How can a small protein grip a surface where the nonpolar side chains are short and the charged ones are long? This site on a bacterial polyketide cyclase/dehydrase offers helical alanines and valines among glutamates, arginine and lysine, with loops adding proline, glycine and another arginine. A binder has to cover the nonpolar patches while leaving the charges either paired or in water.

Target sequence: MATVAVETIVDLPAARVWEAIADVGAVHERLLPGRVVAAEIDGGFRTLTMPNGARIRELLIAIDHELRRFAYAVVEGQGLPLTYHQAAFQVFEVEDQARIVWTTDLLPDALAGAVRARVERGIVEMKAVLEAA

Starting minibinder, 75 residues: SPPLSPEAERHLAELRAQMERKGVPEDQIDEVIEALRRSAGNLEAIHKAVSLFVKAARKYGLSAKPFYAALDAIN

All structures and binding effects here are computed rather than measured, and may be mistaken. Each variant carries a mutation in the binder and is compared with the parent, the best design so far.

Is there any binding benefit from arginine in place of Val50?

Prediction: None; it is a major liability. In the parent, this helix 3 valine rests against the target's Glu125 and Ala128. The variant has no reliable placement on the target, which suggests that a long, charged side chain fits poorly here, even with a glutamate nearby.

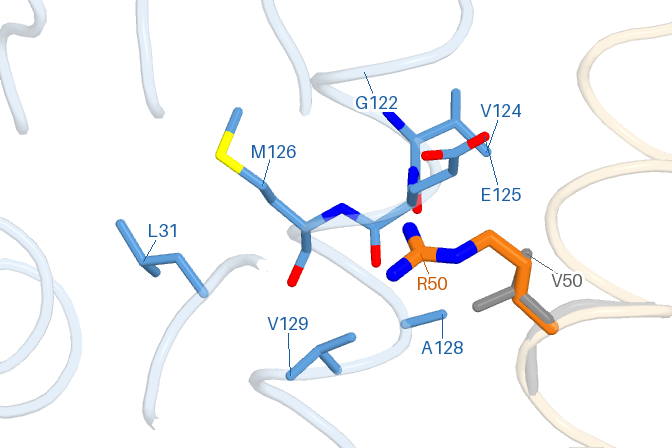
Arginine (orange) in place of Val50 (gray), overlaid on the parent's pose, with target residues including Glu125, Ala128 and Val129 in blue. Dashes in these pictures mark polar contacts in a single prediction; the discussion ignores those that don't recur across predictions.

Which better describes the variant with histidine in place of Tyr68: a stronger binder than the parent, or a weaker one?

Prediction: A much weaker one. From helix 4, the tyrosine lies against the target's Gly34, Arg35 and Glu125. With histidine, the binding arrangement becomes uncertain, perhaps because the smaller, more polar ring covers too little of that patch.

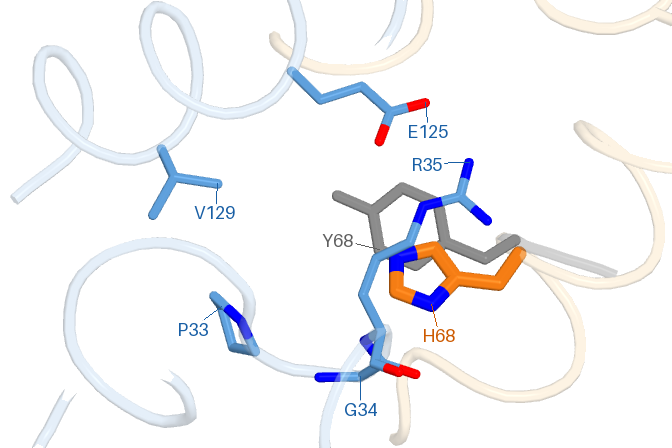
Histidine in place of Tyr68, overlaid on the parent's pose beside target Gly34, Arg35 and Glu125.

Is the variant with methionine in place of Arg58 expected to be the better binder?

Prediction: No, far worse. This helix 3 arginine hydrogen-bonds to the backbone of target Ala132 and touches target Ala133. Methionine's side chain cannot donate that bond, which may be why no convincing complex emerges.

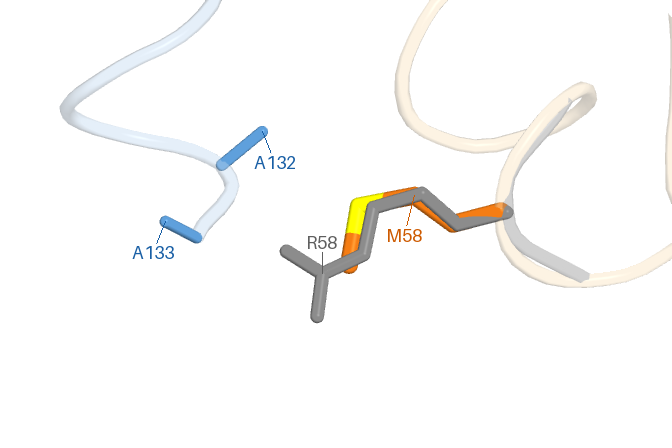
Methionine in place of Arg58, overlaid on the parent's pose beside target Ala132 and Ala133.

Does binding gain anything from isoleucine in place of Ala64?

Prediction: No, it is a liability. The helix 4 alanine only grazes the target's Pro33 and Gly34, whereas isoleucine settles against both. Meanwhile, the binder's Tyr68 loses contact with target Glu125, though that need not be the cause. Added contact does not guarantee a better design.

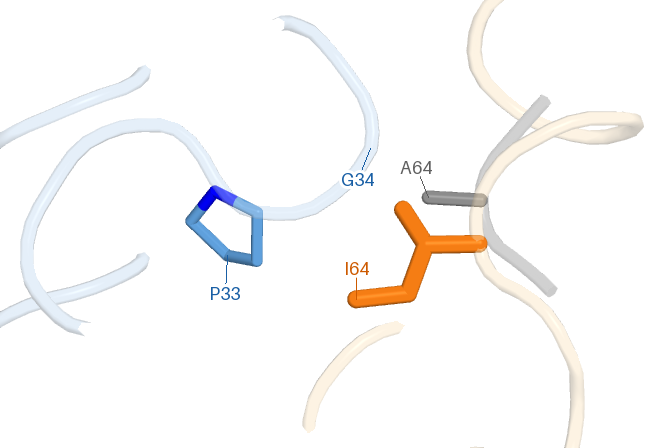
Isoleucine in place of Ala64, with target Pro33 and Gly34.

Does proline in place of Ala40 make a stronger binder than the parent, or a weaker one?

Prediction: A stronger one, and it becomes the parent. Neither residue at this loop position keeps contact with the target. Elsewhere, binder Ala64 comes to rest on target Gly34, while binder Tyr68 leaves target Glu125. Proline may help by stiffening the loop, but the contacts do not clearly explain the gain.

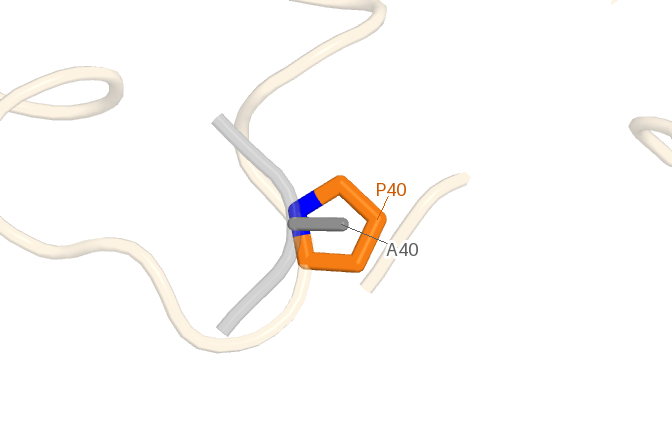
Proline in place of Ala40, with no target residue near enough to draw.

Is the variant with tyrosine in place of Ala45 predicted to bind better?

Prediction: No, far worse. This helix 3 alanine has no lasting contact with the target, yet the variant cannot be placed with confidence. No direct contact accounts for this; the bulky ring might disturb the binder's own packing.

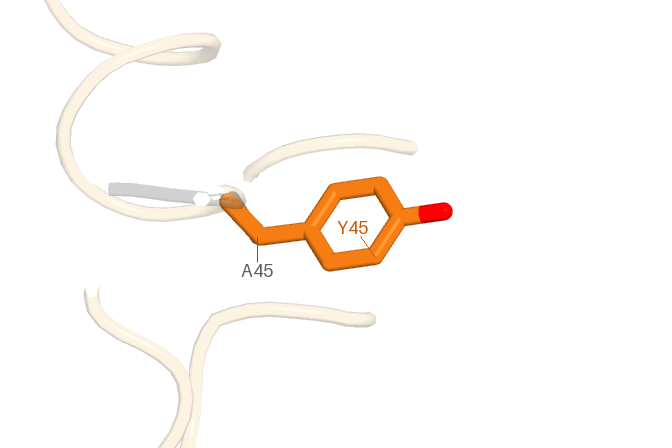
Tyrosine in place of Ala45, overlaid on the parent's pose, with no target residue near enough to draw.

Is there any benefit from glutamate in place of Val54?

Prediction: None; it is a serious liability. The valine, on helix 3, makes a nonpolar contact with target Ala132. Glutamate leaves the binding geometry unresolved, plausibly because its charge would have to shed water against a surface that offers no partner.

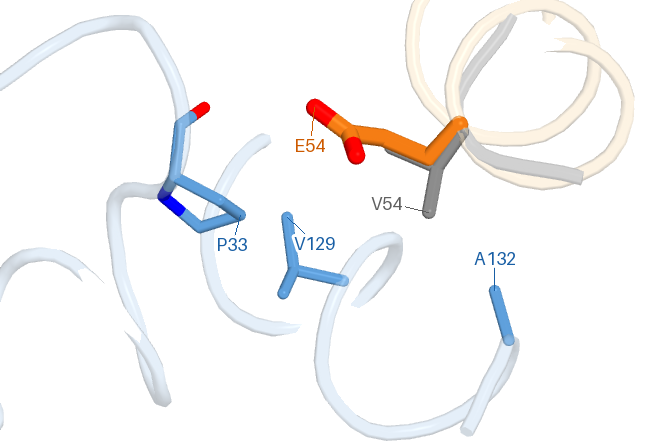
Glutamate in place of Val54, overlaid on the parent's pose beside target Pro33, Val129 and Ala132.

With methionine in place of Lys55, is the binder stronger or weaker than the parent?

Prediction: Much weaker. In the parent, this helix 3 lysine also leans on target Ala132, and the variant finds no dependable fit. Methionine could offer similar nonpolar contact, so the lysine's charge may matter, although the contacts do not show how.

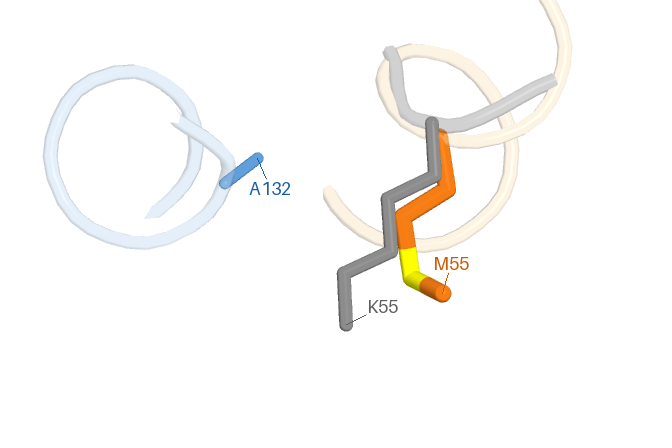
Methionine in place of Lys55, overlaid on the parent's pose beside target Ala132.

Should valine in place of Arg58 give the better binder?

Prediction: No, a far worse one. As with methionine, the complex is poorly defined. Both replacements lack arginine's charge and its ability to hydrogen-bond to the backbone of target Ala132, suggesting that nonpolar contact alone is insufficient here.

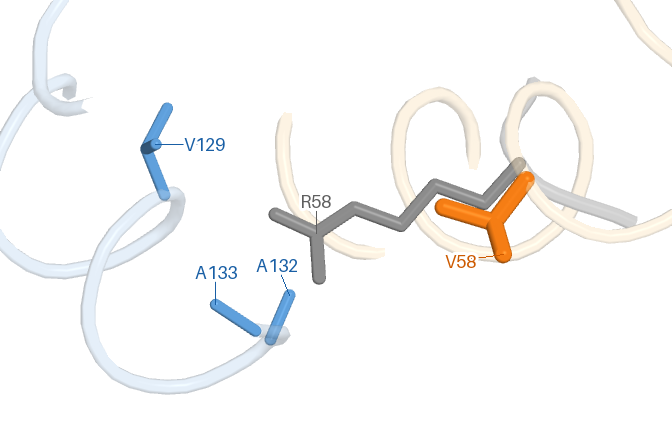
Valine in place of Arg58, with target Val129, Ala132 and Ala133.

Does binding benefit from tryptophan in place of Tyr68?

Prediction: Yes, and this variant becomes the parent. Tryptophan keeps the tyrosine's contacts with target Gly34 and Arg35, regains target Glu125, and adds a hydrogen bond to the backbone of target Pro33. Binder Ala64 slips away from target Gly34. The broad indole ring probably suits this patch because it covers the loop while offering its NH to a backbone carbonyl.

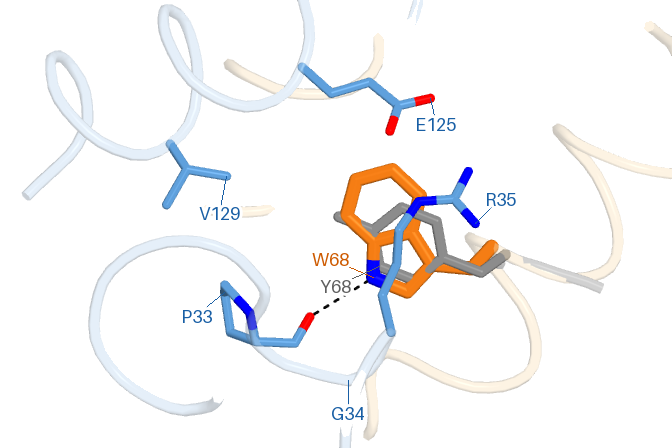
Tryptophan in place of Tyr68, with target Pro33, Gly34, Arg35 and Glu125.

Which describes the variant with leucine in place of Ala56: stronger than the parent, or weaker?

Prediction: Neither; it binds about equally, and the parent is retained. Neither side chain at this helix 3 position engages the target steadily. The binder's Asn75 gains contact with target Arg121, without evident advantage.

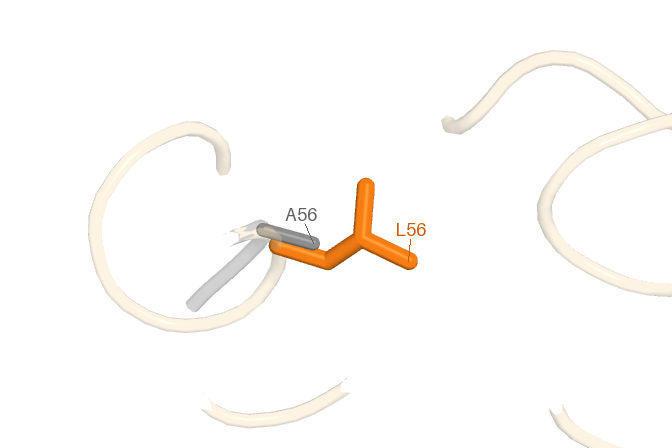
Leucine in place of Ala56, with no target residue near enough to draw.

Is the variant with isoleucine in place of Val50 expected to bind better?

Prediction: No, far worse. Valine touches target Ala128 in this parent, and isoleucine reaches target Glu125 as well. However, binder Leu43 and Ile46 both lose target Arg121, and binder His47 loses target Val124. Taken with the arginine variant, this suggests a tight space where even an extra carbon can pry helix 3 away.

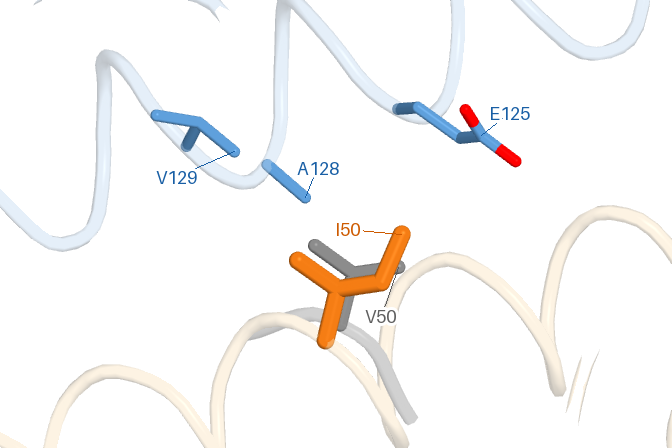
Isoleucine in place of Val50, with target Glu125, Ala128 and Val129.

Is anything gained from alanine in place of Asn75?

Prediction: Nothing; it is a large setback. The binder's terminal asparagine only brushes target Arg121, and alanine holds no steady contact. The binder shifts, separating its Leu43 from target Arg121 and breaking a hydrogen bond between its His47 and target Glu131. Asparagine may help set the orientation, though its own light contact hardly explains so large an effect.

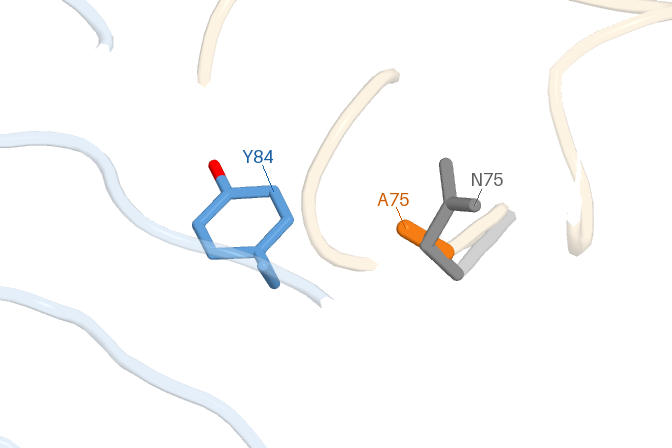
Alanine in place of Asn75, with the parent overlaid on the variant's pose and target Tyr84 drawn.

Does leucine in place of Trp68 give a stronger binder or a weaker one?

Prediction: A much weaker one. Leucine cannot form tryptophan's hydrogen bond to target Pro33, and the variant has no well-defined position on the target. Together with histidine, it points to a need for a large aromatic face over target Gly34 and Arg35.

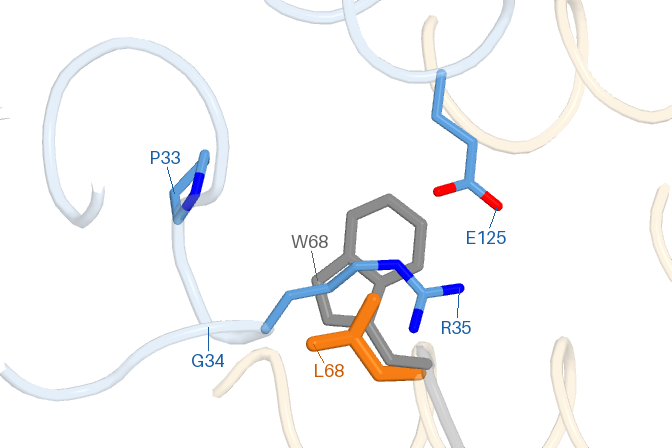
Leucine in place of Trp68, overlaid on the parent's pose beside target Pro33, Gly34, Arg35 and Glu125.

Is the variant with tyrosine in place of His47 predicted to be the better binder?

Prediction: Yes, far better, and it becomes the parent. On helix 3, tyrosine preserves histidine's contacts with target Lys127 and Ala128 and its hydrogen bond to target Glu131, but gives up target Val124. Binder Asn75 also settles against target Arg121. The contacts alone do not explain the size of the gain; the longer side chain may meet the glutamate at a better angle while lying along the lysine's hydrocarbon stem.

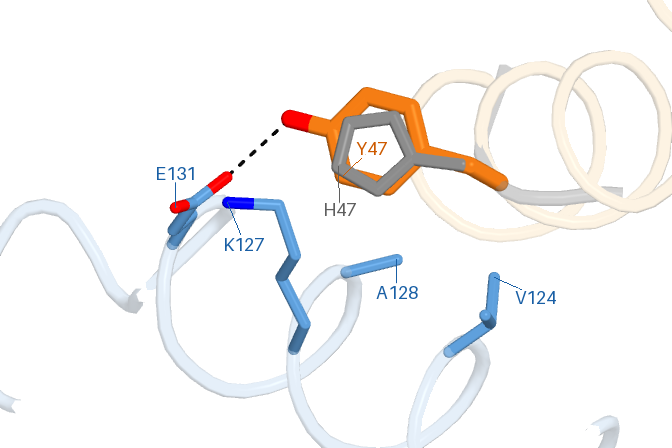
Tyrosine in place of His47, with target Val124, Lys127, Ala128 and Glu131.

Is there any binding benefit from tryptophan in place of Val54?

Prediction: None; it is a major liability. Tryptophan trades valine's contact with target Ala132 for target Pro33 and Val129, and binder Lys55 also loses its hold on that alanine. The ring is probably too bulky to let this part of helix 3 sit close.

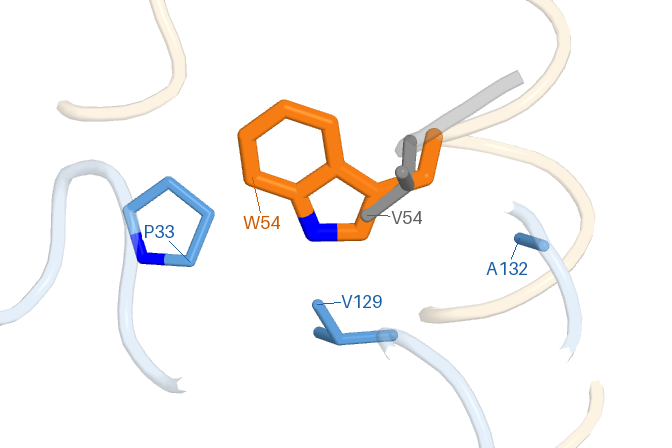
Tryptophan in place of Val54, with target Pro33, Val129 and Ala132.

The best design overall carries proline in place of Ala40, tyrosine in place of His47 and tryptophan in place of Tyr68. It is predicted to bind far better than the starting design, and its interface is modelled with confidence.

Final sequence: SPPLSPEAERHLAELRAQMERKGVPEDQIDEVIEALRRSPGNLEAIYKAVSLFVKAARKYGLSAKPFWAALDAIN

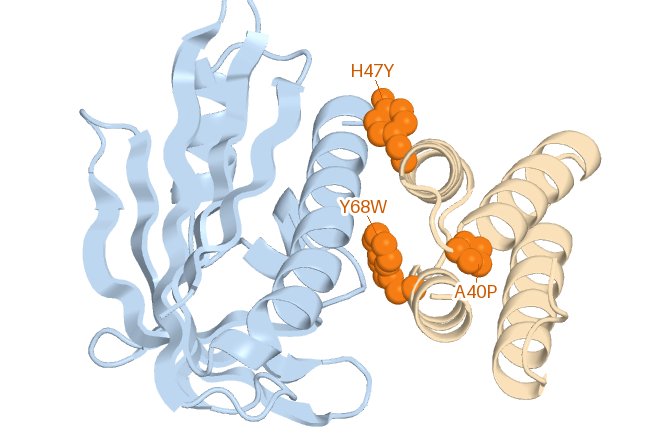
The final complex, with the target in pale blue, the binder in pale orange and the side chains that differ from the start as orange spheres.

For this target, the predictions favor large aromatics that also donate hydrogen bonds: binder Tyr47 to target Glu131, and binder Trp68 to the backbone of target Pro33. Facing target Ala128 and Ala132, they favor compact valines at binder positions 50 and 54, accompanied by the positively charged Lys55 and Arg58, the latter bonding to the target backbone. They also prefer proline at binder position 40 and asparagine at 75.

Other modelled contacts remain untested by mutation: binder Leu43, Ile46 and Lys65 meet target Val124, Arg121 and Pro51, respectively, and binder Asp72 forms a salt bridge with target Arg35.

In the binder, the predictions argue against extra bulk at 45, 50, 54 or 64, charge at 50 or 54, nonpolar replacements at 55 or 58, and smaller side chains at 68 or 75.